Q: The target is the N-terminal domain-containing transcription regulator PadR from Eubacteriales: MKGKPGRHVPAFVLLELAESSNYGLGILNGLKSKMPHCLFDTAGVYRALSALESDGLITASIPDPTHQQKKLYEISDLGREALKEYHEDIQMRYENLSFFLETYSRLEVAHDN

The starting design is a 66-residue minibinder: DSEIERLEALIEIVKAQIKKAVREWEKTKSKKRKKEIYAYVRILIEKKHNLTVRLDAAKGNYHNYD

Backbone model:
Amino acid sequence: MKGKPGRHVPAFVLLELAESSNYGLGILNGLKSKMPHCLFDTAGVYRALSALESDGLITASIPDPTHQQKKLYEISDLGREALKEYHEDIQMRYENLSFFLETYSRLEVAHDN
Amino acid sequence: DSEIERLEALIEIVKAQIKKAVREWEKTKSKKRKKEIYAYVRILIEKKHNLTVRLDAAKGNYHNYD
């Protein structure tokens, strides 16, 4: 259960697109190159892109009409508003994880030799 | 089967509602009204997510949802 891919995938995809527009594999490769422990996979990223597009948070275009399957994704204005909410949610989760790590360190010192 | 078809139809209806609400949000200039429309869009997005989970369960497809 812990460490399963897919956790927060839409938030990170949206964050990557806020930096620059990109194709789906470019988004995944960009995240893998920058995140120290990226467990995202192709299926998860494309599921997130589909959901974000249907939610109106990103748009897709086909800049080369001879390659209809190669979509260029771009964050929408609504997506930039939603990114603020993702930021607040991620911050709260980070604070809870920090509590866990700090508490574990105290317990480890108390019980360790 | 008919539950899958019903959920697919409901999802398409909610997707259309999202598009309409997003267009209204884009056109609205009032900060107060934009905040109200955005809250409505978030409700629709959550509804679509819940229907999608139910649809995947009805199809026997399970995966991690964010």
């Amino acid at each position: 259960m812990k460490g399963k891919p897919g956790r927060h995938v839409p938030a990170f995809v949206l964050l990557e697109l806020a930096e620059s527009s990109n194709y789906g594999l470019g988004i995944l490769n960009g995240l893998k190159s920058k995140m120290p422990h990226c467990l995202f996979d192709t299926a998860g990223v494309y599921r997130a892109l589909s959901a974000l597009e249907s939610d109106g948070l990103i748009t897709a275009s086909i800049p080369d009409p001879t390659h209809q399957q190669k979509k260029l994704y771009e964050i929408s204005d609504l997506g930039r508003e939603a990114l603020k909410e993702y930021h607040e949610d991620i911050q709260m989760r980070y604070e809870n994880l920090s509590f866990f790590l700090e508490t574990y360190s105290r317990l480890e010192v108390a019980h360790d030799n | 089967d008919s539950e899958i078809e019903r959920l697919e139809a409901l999802i398409e209806i909610v997707k259309a509602q999202i598009k309409k609400a997003v267009r209204e949000w884009e056109k609205t200039k009032s900060k107060k009204r934009k905040k109200e429309i955005y809250a409505y869009v978030r409700i629709l997005i959550e509804k679509k997510h819940n229907l999608t989970v139910r649809l995947d369960a009805a199809k026997g497809n399970y995966h991690n949802y964010d």

How does it sit?

A: Two helices and a tail meet the target. On the binder's first helix, I18 rests against target D55, V22 against L78, and W25 across D77, L78 and E81. On its second, Y38 lies over target L78, E81 and E85, R42 pairs with E85, and I45 and K48 meet D55. In the tail, H63 touches target R47, and D66 hydrogen-bonds to the backbone of R7, H8 and V9. All structures and binding effects here come from computation, not measurement.

Q: How do V41L and T52E together alter the way the binder recognises the target?

A: Predicted recognition worsens. On the second helix, L41 settles against target L78, which valine only grazed, while E52 merely brushes S54. Binder V22 loses L78, and D66 loses part of its grip on the target loop. Neither mutation can be blamed individually, and both are dropped.

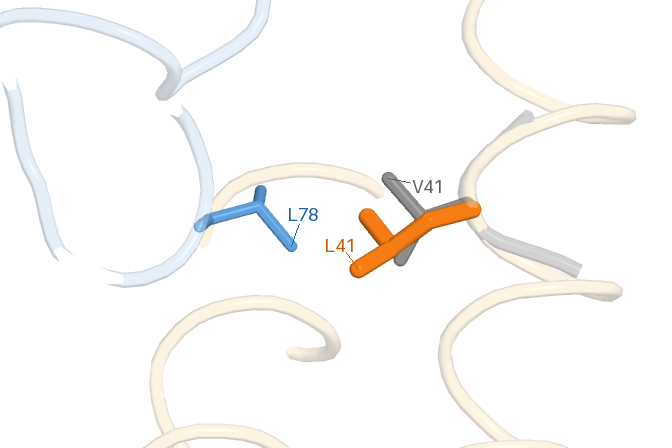
V41L beside target L78, with the old side chain gray, the new one orange and target residues blue. Dashes in these pictures mark polar contacts in a single prediction; a bond that most other predictions lack is treated as absent in the text.

Q: Could K15R with V22I give the binder a tighter hold?

A: No, a looser hold is predicted. On the first helix, K15 skimmed target S54 and V22 touched L78. Both replacements are bulkier and might crowd this face, but the variant has no reliable placement, so the cause stays open.

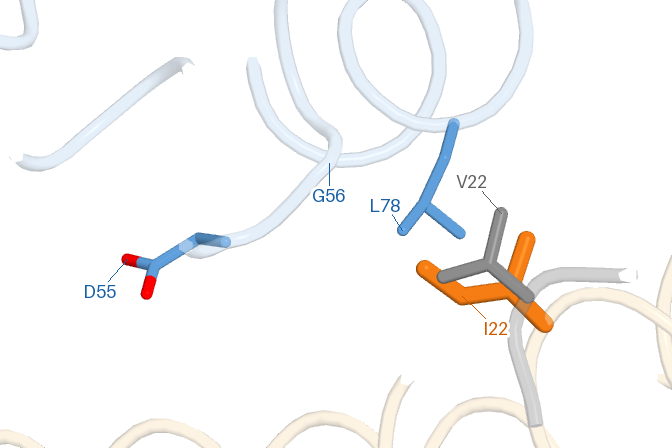
V22I with target D55, G56 and L78.

Q: Does W25V hurt binding?

A: Yes, badly, in the prediction. The binder's tryptophan covered target D77, L78 and E81, and with valine no convincing complex forms. A small branched side chain probably cannot span the surface that the broad ring did.

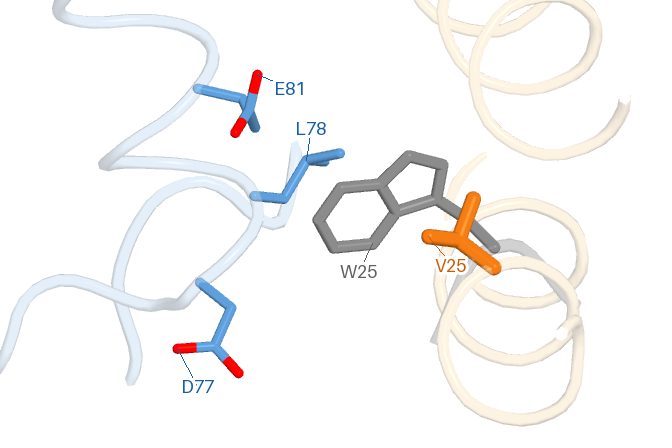
W25V, laid onto the earlier design's pose, with target D77, L78 and E81.

Q: Tell me if W25K with I45R compromises binding.

A: Predicted binding is severely compromised. Positive charges might seem suited to target D77 and E81 near binder position 25, and D55 near position 45, yet the docking becomes uncertain. Losing the tryptophan could be enough to explain it, though the arginine's share is unknown.

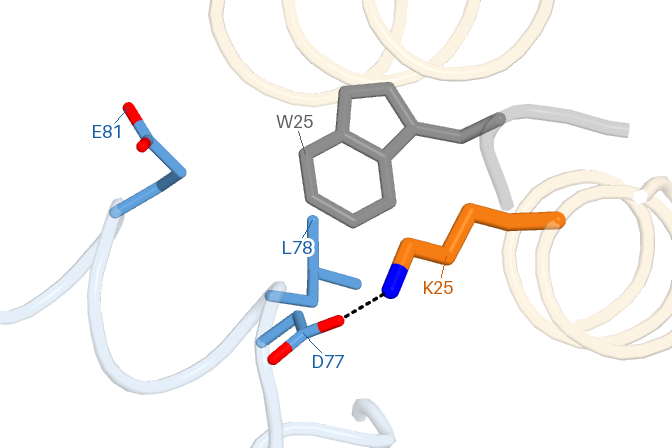
W25K with target D77, L78 and E81.

Q: How do I18V and D66I change recognition?

A: It becomes far worse in the model. I18V shortens the first-helix side chain resting on target D55, and D66I removes the tail's side-chain carboxylate near R7, H8 and V9. No dependable pose remains to show which matters more.

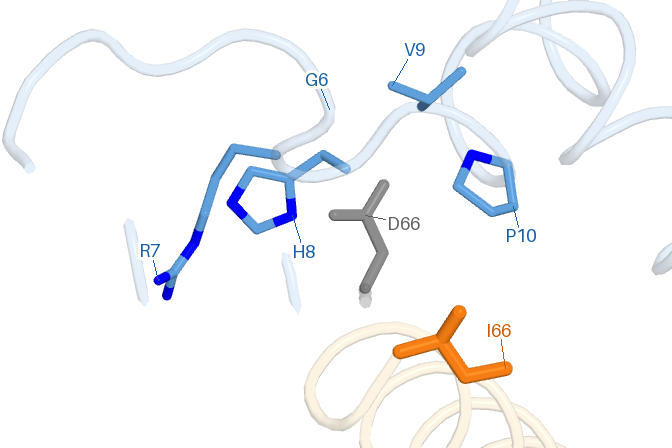
D66I, laid onto the earlier design's pose, with target G6, R7, H8, V9 and P10.

Q: Could R42I tighten the hold?

A: No, a much looser hold is expected. Binder R42, on the second helix, formed a salt bridge with target E85. Isoleucine has neither the charge nor the reach for that, and the binder no longer finds a clear position, suggesting that the bridge is an anchor.

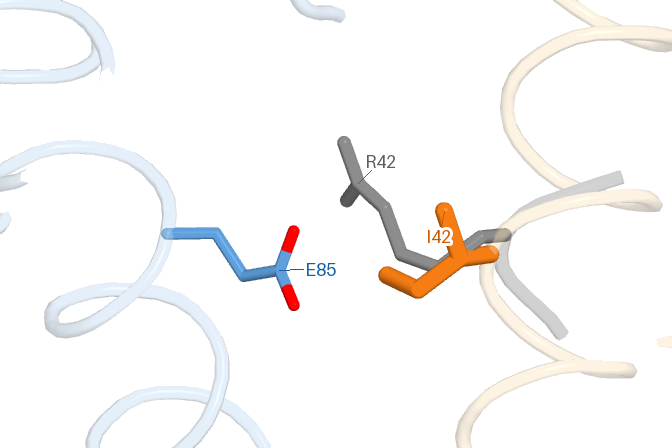
R42I with target E85.

Q: Does D66I hurt on its own?

A: Yes, it hurts predicted binding. Aspartate hydrogen-bonded to the target loop's backbone, whereas the nonpolar isoleucine keeps no lasting contact. The loss is smaller than with I18V included, which suggests that shortening binder I18 also cost something.

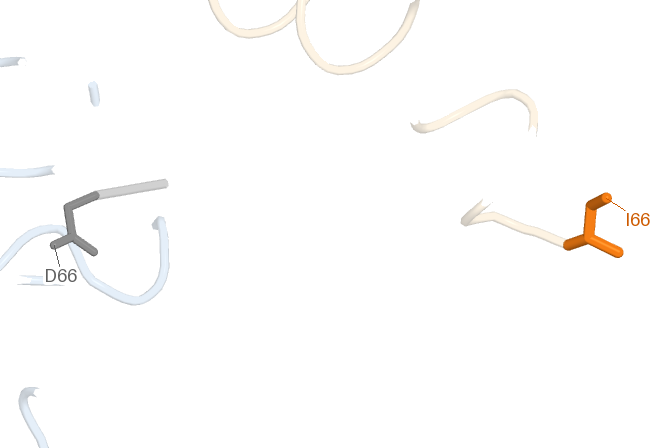
D66I, with the old binder laid onto the new pose and no target residue close enough to draw.

Q: Tell me if K48R compromises binding.

A: It doesn't; it strengthens it in the prediction. This second-helix residue keeps its salt bridge to target D55 and trades contact with S54, including a hydrogen bond, for contact with A51. Arginine's longer, flat-ended side chain may fit this spot better, even though binder D66 loosens from the target loop. K48R is carried forward in the best design so far.

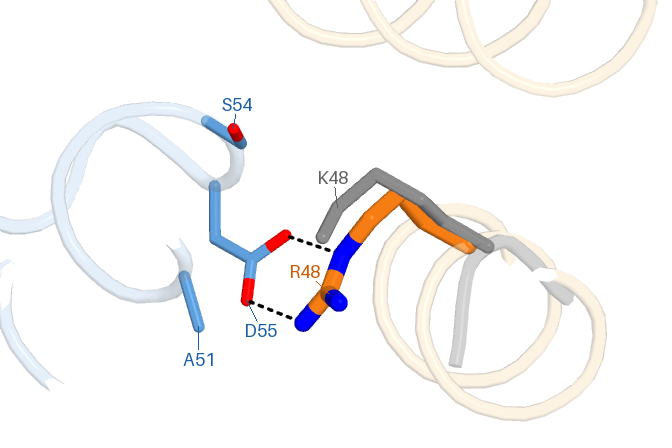
K48R with target A51, S54 and D55.

Q: How does D66N alter recognition?

A: Computed recognition is essentially unchanged. In the best design so far, binder D66 only skims target G6, R7, H8 and R93, while asparagine leans on R7. The charge seems dispensable here when a similar polar group replaces it. D66 stays.

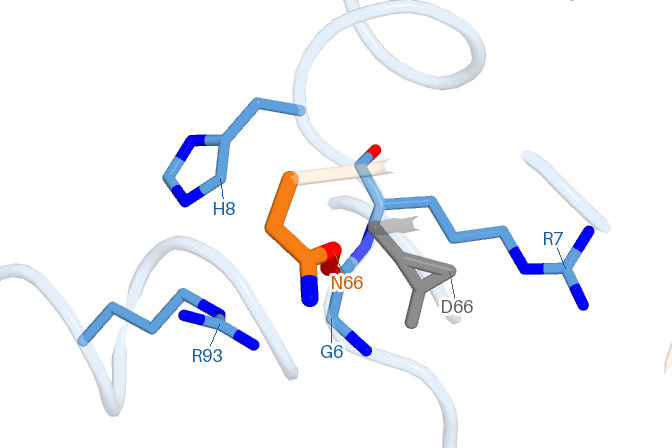
D66N with target G6, R7, H8 and R93.

Q: Could R42E give a tighter hold?

A: No, the modelled hold is far looser. Glutamate finds a salt bridge with target K4, but it also puts a negative charge beside E85, arginine's former partner. Binder Y38 loses its hydrogen bond to E85 and its contact with E81. Repulsion and these losses probably outweigh the new bridge and a new hydrogen bond from binder H63 to target R47.

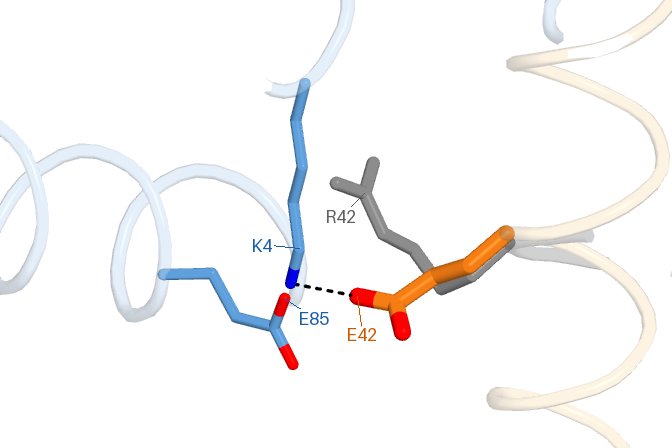
R42E with target K4 and E85.

Q: Does combining V41L and H63Y hurt binding?

A: No, it is predicted to help. L41 again reaches target L78 as binder V22 loses it. In the tail, tyrosine takes over histidine's contact with target R47, perhaps giving the arginine a broader ring to lie against, and D66 regains R7. Since V41L also appeared in a weaker variant, the tyrosine is a tempting explanation, but neither mutation is isolated. Both are carried forward.

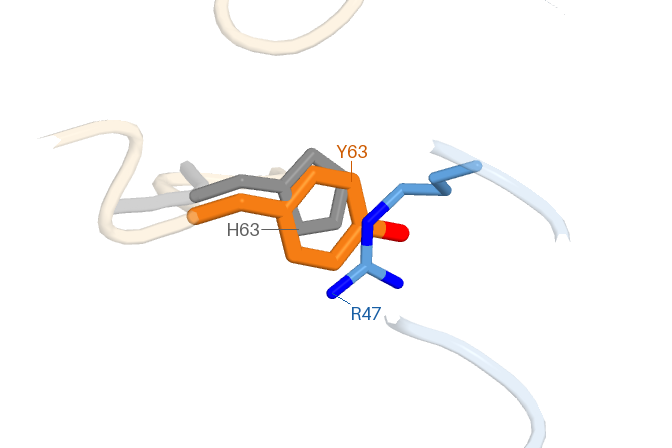
H63Y with target R47.

Q: Tell me if Y65R compromises binding.

A: Yes, predicted binding is compromised. Neither residue makes a stable target contact from this tail position, so the effect looks indirect. Binder Y63 loses target R47, D66 loses R7, and Y38 lies less closely on E85. Tyrosine may help shape the tail, or a positive charge may be unwelcome near the target's arginines.

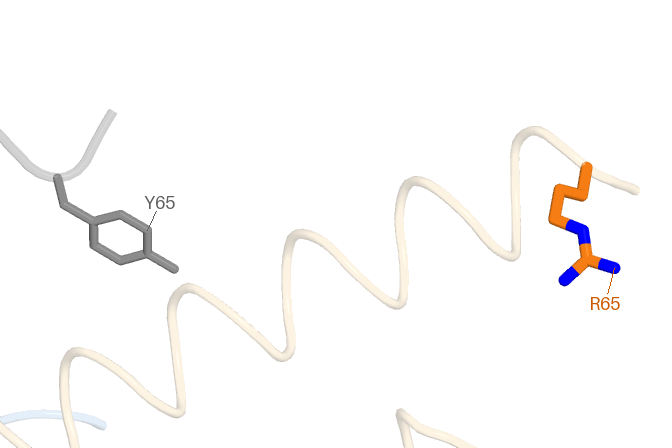
Y65R, with the old binder laid onto the new pose and no target residue close enough to draw.

Q: How does W25N affect recognition?

A: Predicted recognition worsens sharply. Small, polar asparagine replaces the ring over target D77, L78 and E81, and no trustworthy binding mode emerges. Together with valine and lysine, this points to a need for a large, flat surface at binder position 25.

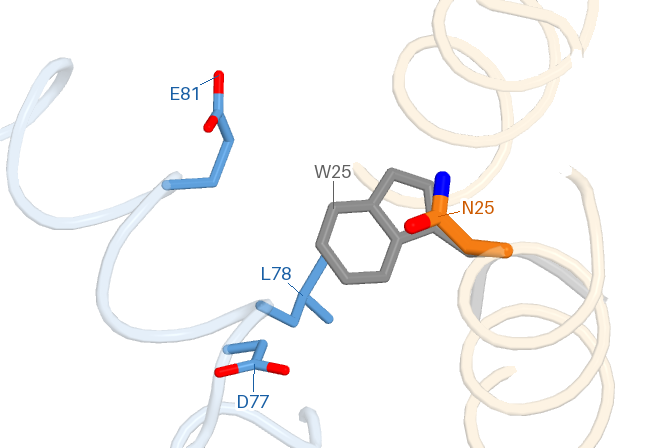
W25N, laid onto the earlier design's pose, with target D77, L78 and E81.

Q: Could Y63D tighten the hold?

A: No, the computed hold is looser. Aspartate could in principle pair with target R47, but it forms no persistent contact. Histidine and tyrosine both lay against that arginine, so a ring appears to serve this tail position better than a short acid.

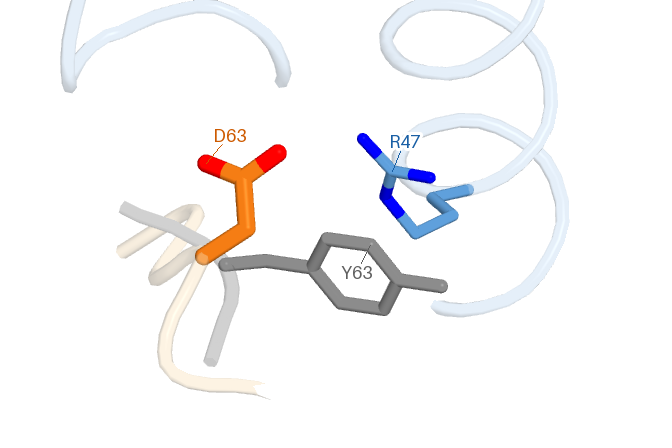
Y63D with target R47.

Q: Does I45W hurt binding?

A: No, it helps in the model. From the second helix, isoleucine touched only target D55. Tryptophan keeps that contact, extends to L57 and L78, and hydrogen-bonds to the D55 backbone. Binder V22 also returns to L78, although D66 slips from R7. The ring seems to fill available room while satisfying a backbone group. I45W joins the best design so far.

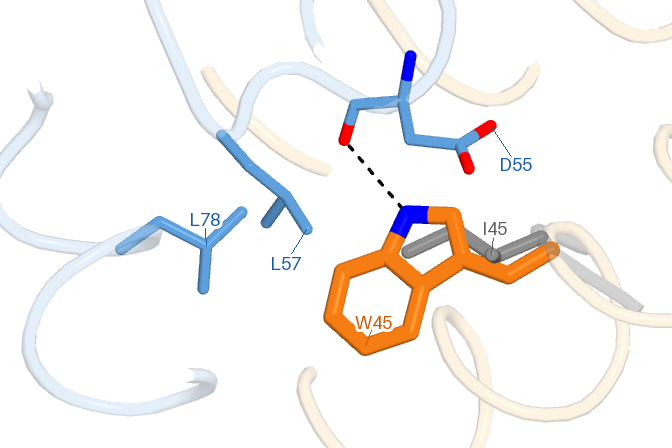
I45W with target D55, L57 and L78.

Q: Tell me if I18Y compromises binding.

A: Yes, predicted binding is heavily compromised. Tyrosine keeps this first-helix position's contact with target D55 and adds a hydrogen bond to its backbone, but the binder shifts. W45 loses both its hydrogen bond and its packing there, and binder K15 leaves target S54. The two large rings probably compete for one site.

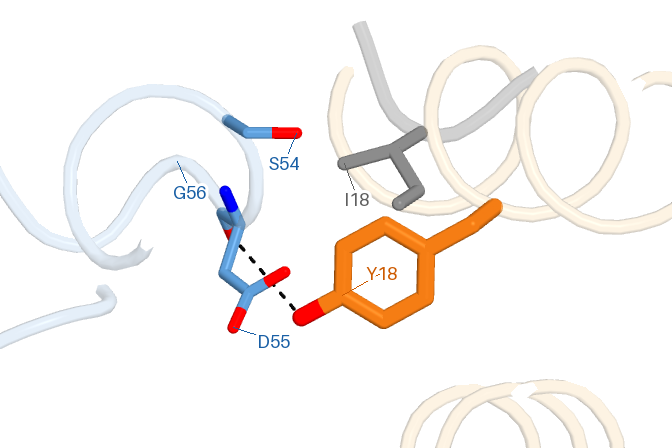
I18Y with target S54, D55 and G56.

Q: Which design comes out best overall?

A: The one carrying V41L, I45W, K48R and H63Y, which has a confidently modelled interface and is predicted to bind far better than the start: DSEIERLEALIEIVKAQIKKAVREWEKTKSKKRKKEIYAYLRILWEKRHNLTVRLDAAKGNYYNYD

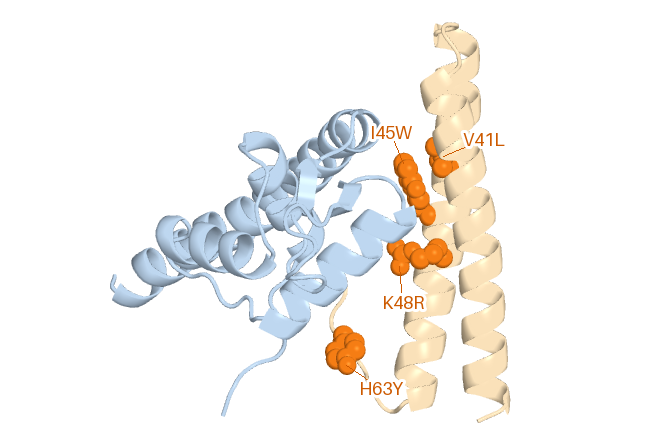
The whole final complex, with the target pale blue, the binder pale orange and side chains that differ from the start as orange spheres.

Q: What does this target want from a binder?

A: The predictions favor nonpolar cover around target L78, flanked by positive charges that meet its acids. Binder W25 and W45 supply broad rings, supported by V22, Y38 and L41, and W45 also bonds to the D55 backbone. Arginine is favored at binder position 42 for target E85, and at 48 for D55. Position 18 suits isoleucine, with little apparent room for a ring beside W45. In the tail, the predictions favor an aromatic residue at 63 against target R47, tyrosine over arginine at 65, and a small polar residue at 66.

They disfavor replacing W25 with smaller or flexible side chains, removing or reversing the charge at 42, and putting isoleucine at 66 or aspartate at 63. A new salt bridge or hydrogen bond is unlikely to pay if it displaces contacts that already carry the interface.